Target, an HTH hxlR-type domain-containing protein from unclassified Candidatus Gracilibacteria: MKKPIKQEITEHEKEYCPFTQLIHFLSKKWIIIIIKSISDGCKSFSTIEKNLVGVNPRILSNRLKELQEMGFVKKKIISETPLKAIYCLTKKGESLSKHIDSISSWAKENMKK

Starting minibinder: SEFKKLMFALVSYIFLAEAGMPEEDIQEILQELLDALEEIEEEEEEELSFDALMEKFRDAFIAIIALAKSGKPTKKDAKKIIKLIKKARKQ

Structure prediction before any mutation:
Amino acid sequence: MKKPIKQEITEHEKEYCPFTQLIHFLSKKWIIIIIKSISDGCKSFSTIEKNLVGVNPRILSNRLKELQEMGFVKKKIISETPLKAIYCLTKKGESLSKHIDSISSWAKENMKK
Amino acid sequence: SEFKKLMFALVSYIFLAEAGMPEEDIQEILQELLDALEEIEEEEEEELSFDALMEKFRDAFIAIIALAKSGKPTKKDAKKIIKLIKKARKQ
């Protein structure tokens, strides 16, 4: 037996797929907190880890990689002897951080505690 | 859940702001979305998943994404999105 797939429905799903993708991504634990941790300046991995009480370093490493892949964070090598790297928001990440601030203010006024 | 409502509001805000929609119009859309999500939460015995809610508001989110691609939102665009949200909450 065949399961027919409606092509027109698939095309509509592609058109809102960025919304679905983004909401699931931003809902992952630590993602928003990491963005906010870097929002006032670039930070080393260890500094981010210290700011995120209880985070597993392996999870933090994966979240930072995902944030880089999504274009919100970039890794900068500031020294190779000794190796020193910092994580910074991209322009896209800075915009996201600003939107997070705006929605937080809106939520305080419009959502029940 | 309050978390789900906040995430829908945040992602909607991101796309509307990227489109260049004025903050006043964005806030109207977000309020309508919040009201719709609260009504659904009160009416449903089971909490709907992110995917179920996204499907319920599918047309509204498609319209929001289309605005982000076009880059010239109008007051009529905001009212259209609000209409789509209101239509979805009745289903």
């Amino acid at each position: 037996m065949k399961k027919p797939i409606k092509q027109e429905i698939t095309e509509h799903e592609k058109e809102y797929c960025p919304f679905t993708q983004l909401i699931h991504f931003l809902s992952k634990k630590w993602i928003i907190i990491i963005i906010k941790s870097i929002s006032d300046g670039c930070k080393s991995f260890s500094t981010i880890e210290k700011n995120l009480v209880g985070v597993n370093p392996r999870i933090l490493s994966n979240r930072l990689k995902e944030l880089q892949e999504m274009g919100f964070v970039k890794k900068k090598i500031i020294s190779e002897t000794p190796l020193k790297a910092i994580y910074c928001l991209t322009k896209k990440g800075e915009s996201l951080s600003k939107h997070i601030d705006s929605i937080s203010s809106w939520a305080k006024e419009n959502m029940k505690k | 859940s309050e978390f789900k409502k906040l995430m829908f509001a945040l992602v909607s805000y991101i796309f509307l702001a990227e489109a260049g929609m004025p903050e006043e119009d964005i806030q109207e859309i977000l309020q309508e979305l919040l009201d719709a999500l609260e009504e659904i939460e009160e009416e449903e015995e089971e909490e709907l998943s992110f995917d179920a809610l996204m499907e319920k508001f599918r047309d509204a989110f498609i319209a929001i994404i289309a605005l982000a691609k076009s880059g010239k939102p109008t007051k009529k665009d905001a009212k259209k999105i609000i209409k789509l949200i209101k239509k979805a909450r009745k289903q």

All structures and binding effects here are computed estimates, untested by experiment.

The first mutant combines K5N and L10F in binder helix 1 with L34A in helix 2. Lys5 rests on target Met111, Leu10 on target Leu26, His99, Ile100 and Ile103, and Leu34 on target Trp106, Asn110 and Met111. The short version for this trio: predicted binding is worse, so the starting design remains the running best. Asn5 only grazes Met111, Phe10 adds target Leu96, and Ala34 keeps just Trp106. Binder Glu18 gains hydrogen bonds to target Ser95 and His99, but binder Glu2, Leu6 and Met7 lose contacts. Thinner packing may outweigh the gains, though no single substitution can be blamed.

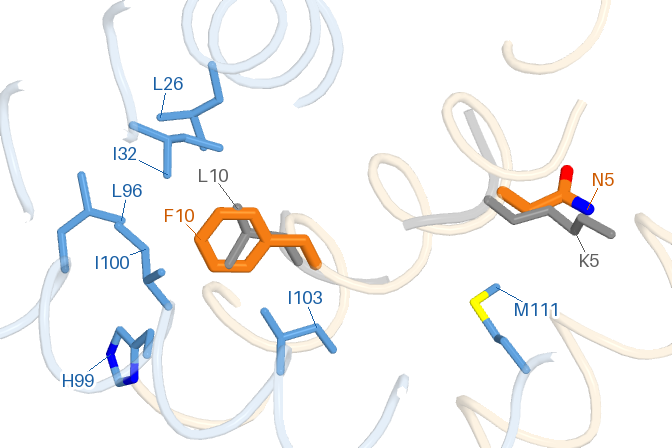
L10F and K5N, with old side chains gray, new ones orange, and target residues including Leu26, Ile103 and Met111 blue. Throughout, dashed lines are the polar contacts of just the one model drawn; the text counts only contacts that most of the models share.

M54N replaces a methionine in binder helix 3 that lies against target Thr20, Ile23 and His24. Annotation for the binder: M54N is predicted to leave binding about the same, and it is not kept. Asn54 retains only Thr20, and binder Glu2 eases off target Met111. The methionine's extra reach apparently contributes little.

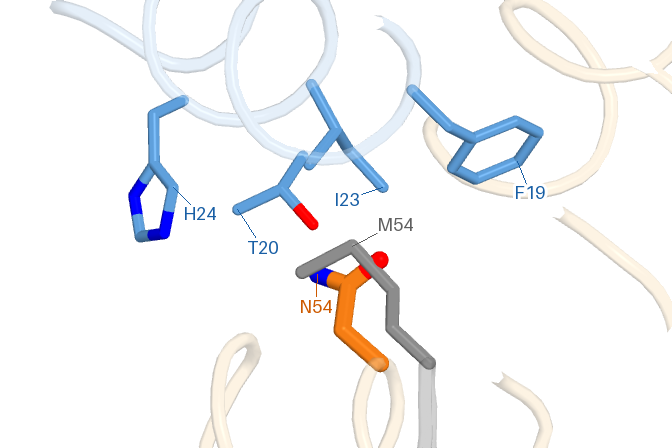
M54N beside target Phe19, Thr20, Ile23 and His24.

F50A removes a ring on binder helix 3 that sits on target Ile23 and Ser27. When F50A is introduced into the running best, modelled binding declines. Ala50 merely brushes target His24. Binder Met7 and Met54 lose Ile23 and binder Phe8 loses target Phe19, while Met54 gains Phe19 and binder Gln27 gains target Trp106. The ring probably both covers the target and braces its neighbours.

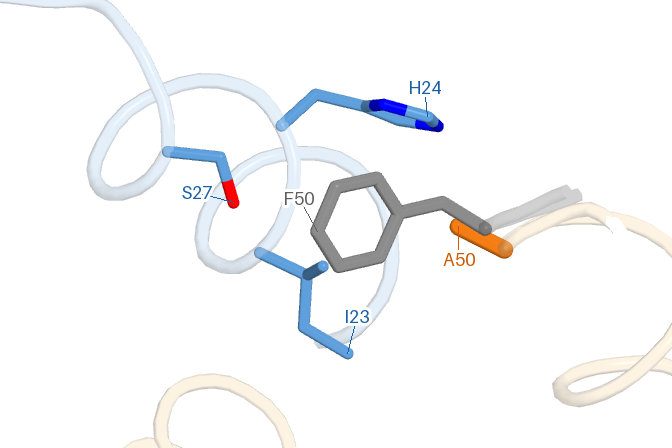
F50A beside target Ile23, His24 and Ser27.

L30F enlarges a leucine in binder helix 2 that leans on target Trp106. Flagging L30F: predicted to be far looser than the running best. The mutant cannot be placed reliably on the target, so its contacts are unknown. A rigid ring may be too bulky for the space next to the tryptophan.

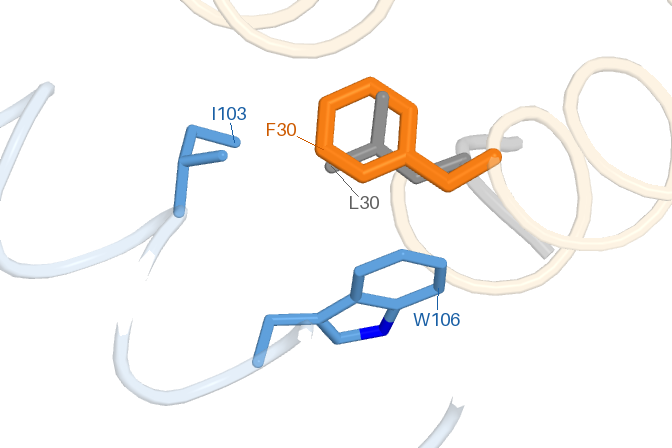
L30F near target Ile103 and Trp106.

I65V trims a carbon from an isoleucine in binder helix 3 that touches target Tyr16 and Phe19. As a result of I65V, predicted affinity increases greatly, and this mutant becomes the running best. Val65 meets target Pro18 and Phe19. Binder Met54 also moves onto Phe19, leaving target Ile23 and His24, and binder Arg58 leaves Tyr16. The shorter, still hydrophobic side chain may let helix 3 settle more comfortably around Phe19.

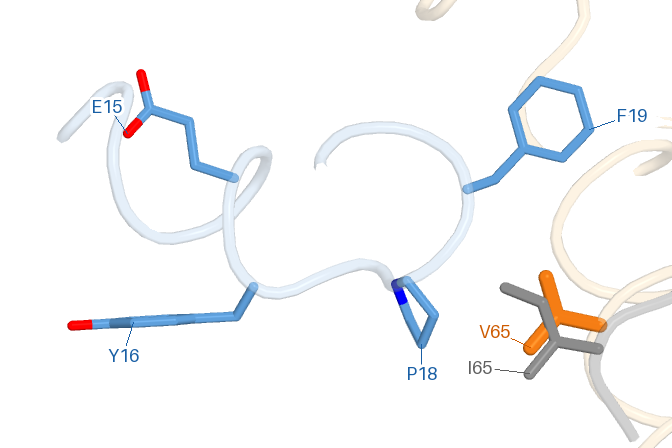
I65V among target Glu15, Tyr16, Pro18 and Phe19.

F8L, V11T and S12A all alter binder helix 1. Phe8 contacts target Phe19 and Ile23, Val11 contacts both plus target Leu22, and Ser12 skims Phe19. With these substitutions, the binder is expected to bind less avidly. Leu8 loses Phe19, Thr11 and Ala12 keep their predecessors' contacts, and binder Met54 regains Ile23. Lost aromatic packing or a hydroxyl in a greasy patch could each account for the decline.

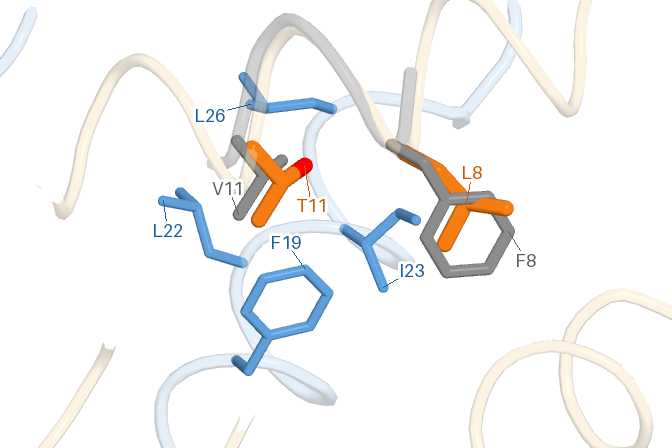
V11T and F8L against target Phe19, Leu22, Ile23 and Leu26.

M7L, L10Q and Y13F also lie in binder helix 1. In the running best, Met7 touches target Ile23 and Leu26, Leu10 touches target His99, Ile100 and Ile103, and Tyr13 covers target His99, Ser102 and Ile103. The short version for this set: much worse predicted binding. Leu7 adds target Ser27 and Phe13 preserves the tyrosine's contacts, but Gln10 holds only Ile103. A polar amide in a largely hydrophobic site is the likeliest cause, although this mutant does not isolate it.

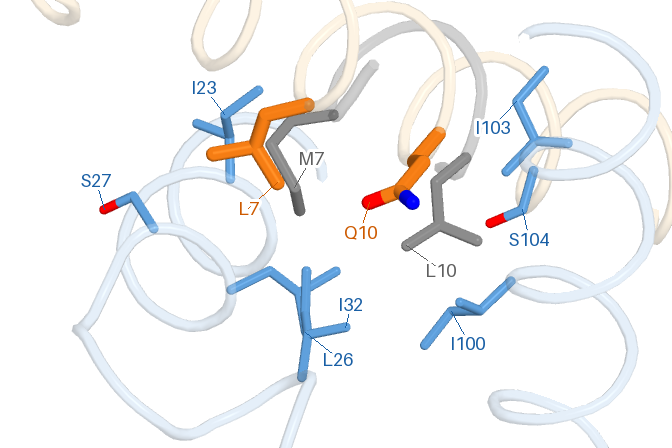
L10Q and M7L with target residues including Ile23, Leu26, Ile100 and Ile103.

Q27E puts a negative charge on binder helix 2, where Gln27 only just reaches target Trp106. Annotation for the binder: Q27E makes no clear difference to computed binding, and it is not kept. Glu27 lies more fully against Trp106, and binder Met54 and Arg58 pick up target Tyr16, while binder Ala9 loses target Ile103. These shifts may cancel out or simply matter little.

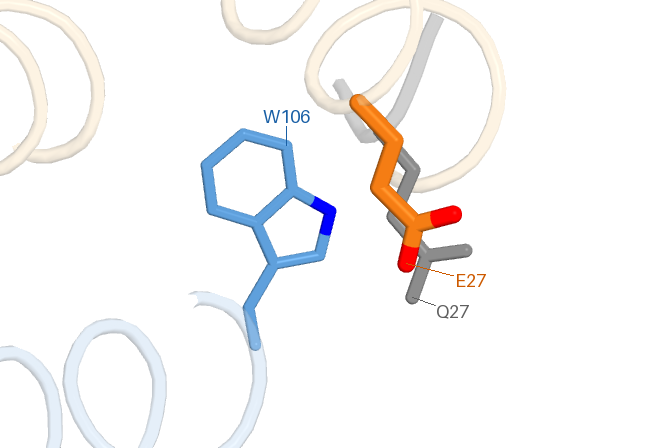
Q27E next to target Trp106.

I14L moves the branch point of a side chain in binder helix 1 that nestles among target Leu22, Leu96 and His99. When I14L is introduced into the running best, predicted binding declines. Leu14 loses Leu22, although binder Leu10 gains Leu96 and binder Met54 gains target Ile23. Since the isomers are similarly hydrophobic, shape probably decides, with isoleucine better able to bridge Leu22 and Leu96.

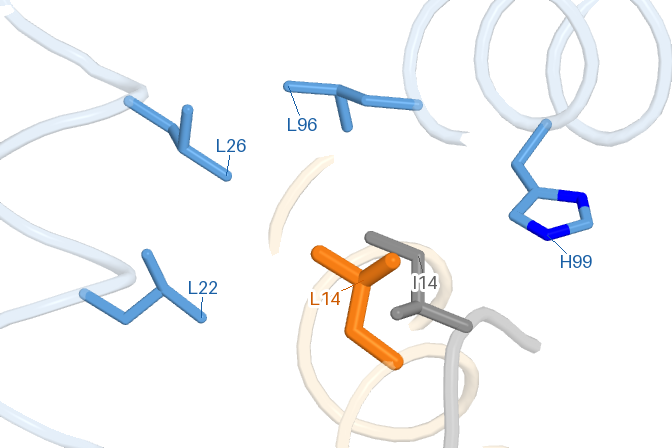
I14L among target Leu22, Leu26, Leu96 and His99.

F3S and K5Y in binder helix 1 come with L34F in helix 2. Phe3 lies on target Ser27, Lys5 on target Met111, and Leu34 on target Trp106, Asn110 and Met111. Flagging this combination: modelled as much looser than the running best. Neither Ser3 nor Tyr5 keeps a stable contact, Phe34 loses Asn110, and binder Phe50 leaves Ser27. New helix 3 contacts with target Tyr16 and Ile23 do not compensate. Uncovering Ser27 plausibly contributes, but the individual effects cannot be separated.

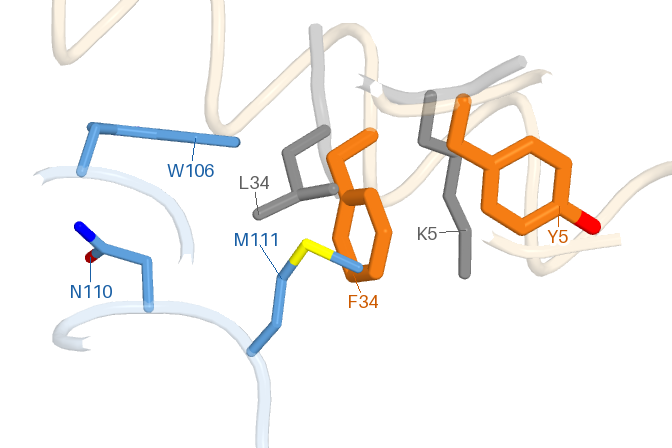
L34F and K5Y near target Trp106, Asn110 and Met111.

Y13N puts a small amide in binder helix 1, where Tyr13 spans target His99, Ser102 and Ile103. As a result of Y13N, computed affinity decreases sharply. No dependable bound arrangement emerges, so the reason is conjecture: asparagine lacks the ring's broad packing surface and is also less favourable in a helix.

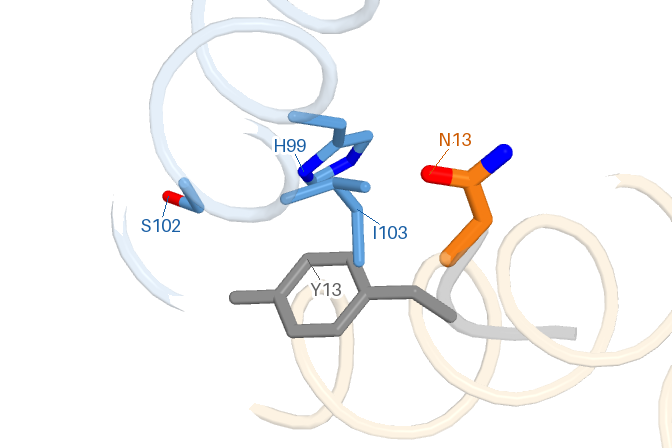
Y13N laid onto the earlier design's pose, with target His99, Ser102 and Ile103.

E55Q neutralizes a glutamate in binder helix 3 that lightly touches target Lys14. With E55Q, the binder is predicted to bind much as before, and the running best is unchanged. Gln55 finds no consistent partner on the target, and the glancing contact between opposite charges seems dispensable.

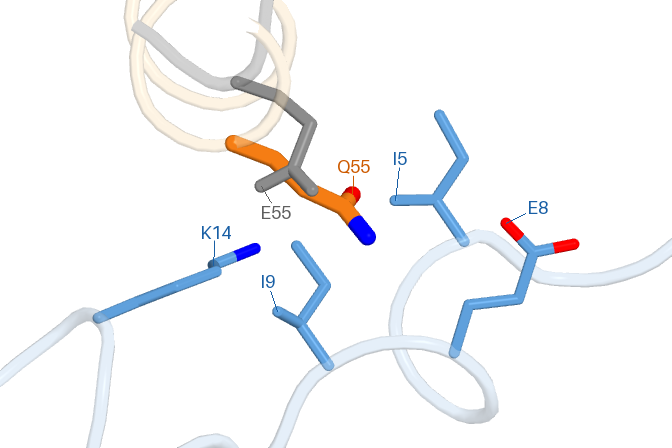
E55Q with target Ile5, Glu8, Ile9 and Lys14.

V11L lengthens the valine in binder helix 1 that sits among target Phe19, Leu22 and Ile23. The short version for V11L: far worse predicted binding. The binder's position on the target becomes uncertain. The site is probably too snug for another carbon, even a hydrophobic one.

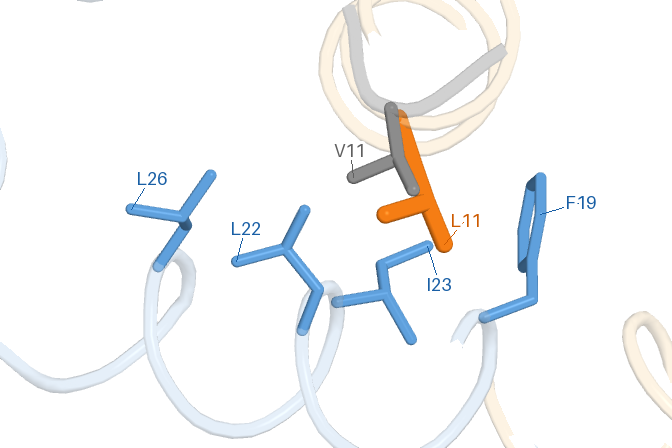
V11L laid onto the earlier design's pose, with target Phe19, Leu22, Ile23 and Leu26.

S12T adds a methyl group in binder helix 1, where Ser12 grazes target Phe19. Annotation for the binder: S12T is predicted to make it bind better, and it joins I65V in the running best. Thr12 still only grazes Phe19, so the contacts do not explain the gain. A little more nonpolar surface near the ring may help.

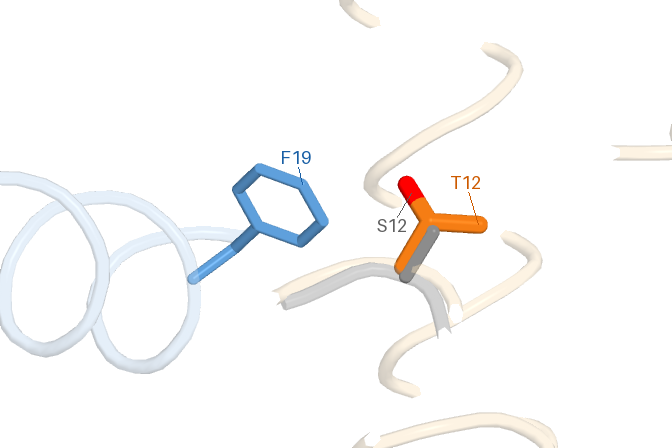
S12T next to target Phe19.

F3L exchanges the ring of Phe3, which rests on target Ser27 from the start of binder helix 1, for an aliphatic side chain. When F3L is introduced into the running best, computed binding declines. Leu3 has no lasting hold on the target, and binder Phe50 also loses Ser27, as it does in the mutant containing F3S. This suggests that Phe3 provides both reach and support for Phe50.

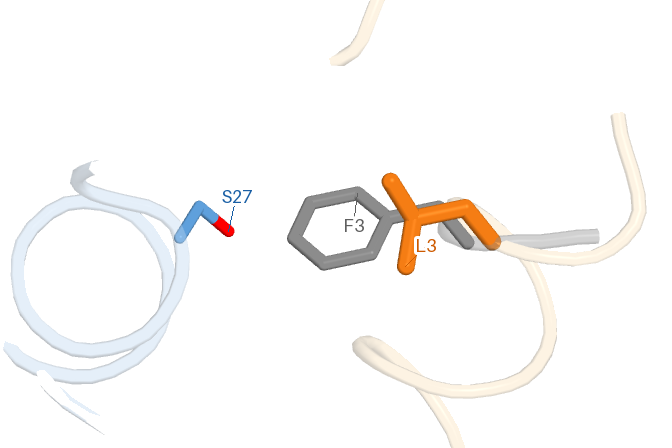
F3L next to target Ser27.

L10V shortens the leucine in binder helix 1 that meets target His99, Ile100 and Ile103. Flagging L10V: expected to be far looser than the running best. Val10 reaches only Ile103, and binder Tyr13 loses target Ser102. Glutamine loses the same position 10 contacts, so the site appears to need both length and hydrophobicity.

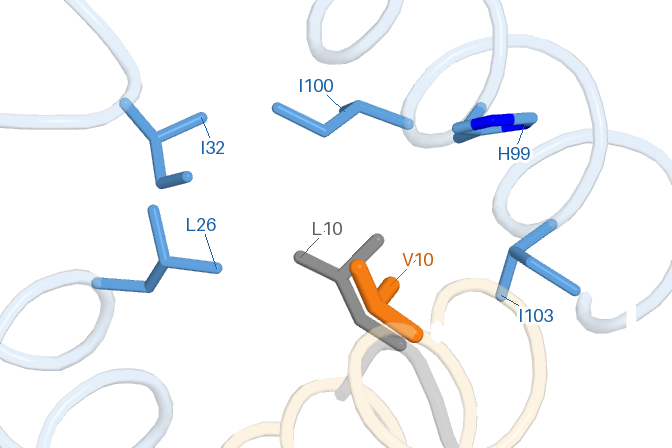
L10V with target residues including His99, Ile100 and Ile103.

E2Q and T12V in binder helix 1 come with M54F in helix 3. Glu2 brushes target Met111 and Lys112, Thr12 skims target Phe19, and Met54 now lies on target Tyr16, Phe19 and Thr20. As a result of these substitutions, predicted affinity increases, and all three enter the running best. Gln2 settles against Met111 and hydrogen-bonds to the Lys112 backbone, Val12 makes full contact with Phe19, and Phe54 covers target Cys17, Phe19 and Thr20. Closer nonpolar enclosure of Phe19 and the new hydrogen bond may both help, but the credit belongs to the set.

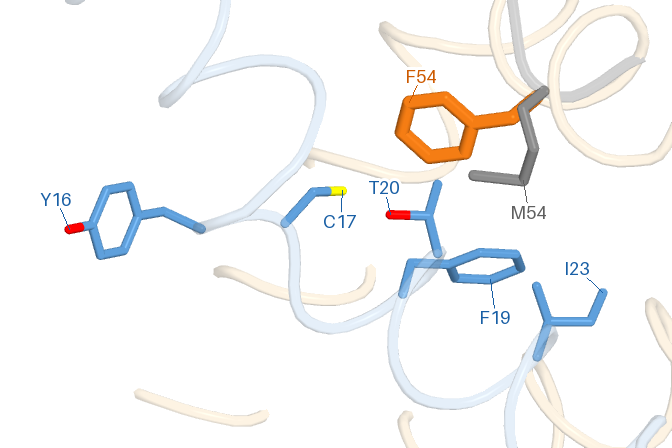
M54F among target Tyr16, Cys17, Phe19, Thr20 and Ile23.

A9L enlarges an alanine in binder helix 1 that touches target Ile103 and Trp106. With A9L, the modelled binder holds the target about as well as before, and the substitution is not kept. Leu9 has the same partners, while binder Leu6 loses Ile103. The added bulk may merely take over its neighbour's packing.

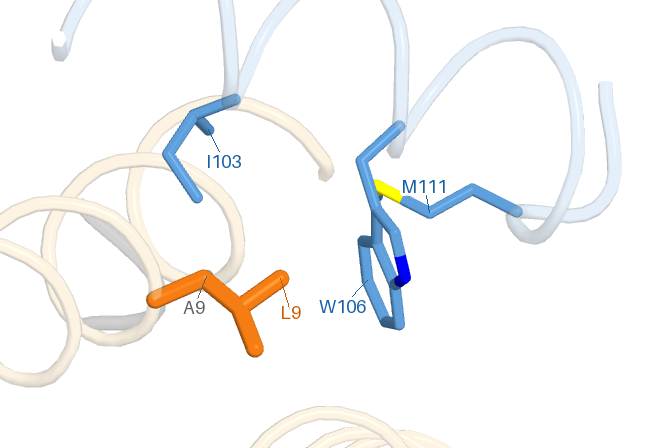
A9L near target Ile103, Trp106 and Met111.

F3T, L6V and A17H are spread along binder helix 1. Phe3 sits on target Ser27, Leu6 contacts target Ile103 and Met111, and Ala17 scarcely reaches target His99. The short version for this group: predicted binding is much worse. His17 now lies against His99, but Thr3 has no persistent contact and Val6 loses Ile103. The losses probably dominate, in line with F3L, though each substitution's share is unknown.

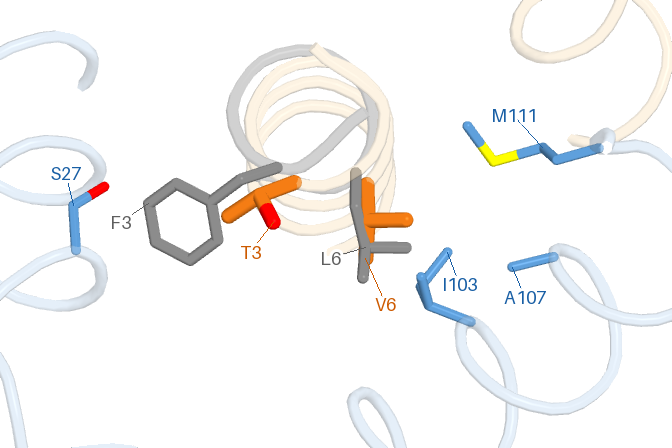
L6V and F3T with target Ser27, Ile103, Ala107 and Met111.

The best design overall carries E2Q, S12V (by way of threonine), M54F and I65V. Its interface is modelled with confidence, and it is predicted to bind far better than the start.

Final sequence: SQFKKLMFALVVYIFLAEAGMPEEDIQEILQELLDALEEIEEEEEEELSFDALFEKFRDAFIAIVALAKSGKPTKKDAKKIIKLIKKARKQ

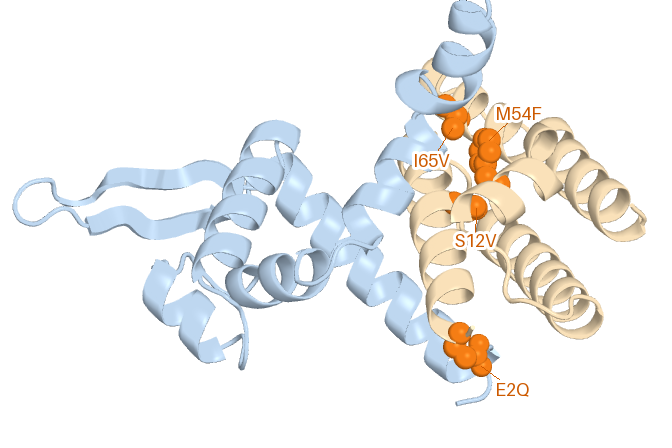
The final complex, with the target pale blue, the binder pale orange and the side chains changed by E2Q, S12V, M54F and I65V as orange spheres.

For this target, the predictions favor a closely fitted, mostly hydrophobic helix 1 laid between target Phe19, Leu22 and Ile23 on one side and target Leu96, His99, Ile100 and Ile103 on the other. Single substitutions support phenylalanine at binder position 3, leucine's nonpolar reach at 10, compact valine at 11, tyrosine's broad ring at 13 and isoleucine's shape at 14. On the other helices, they support binder Leu30 against target Trp106 and binder Phe50 over target Ile23 and Ser27.

The predicted gains gather around target Phe19: valine at binder position 65 and a small branched residue at 12. Binder Val12, Phe54 and the hydrogen-bonding Gln2 are supported only as a group. Binder positions 9, 27 and 55 tolerate the substitutions tried without benefit, as does 54 with asparagine. The changes to avoid are removing the rings at 3, 13 or 50, shortening 10, reshaping 14, enlarging 11 or 30 and, on the weaker evidence of combined substitutions, placing polar side chains at 10 or 11.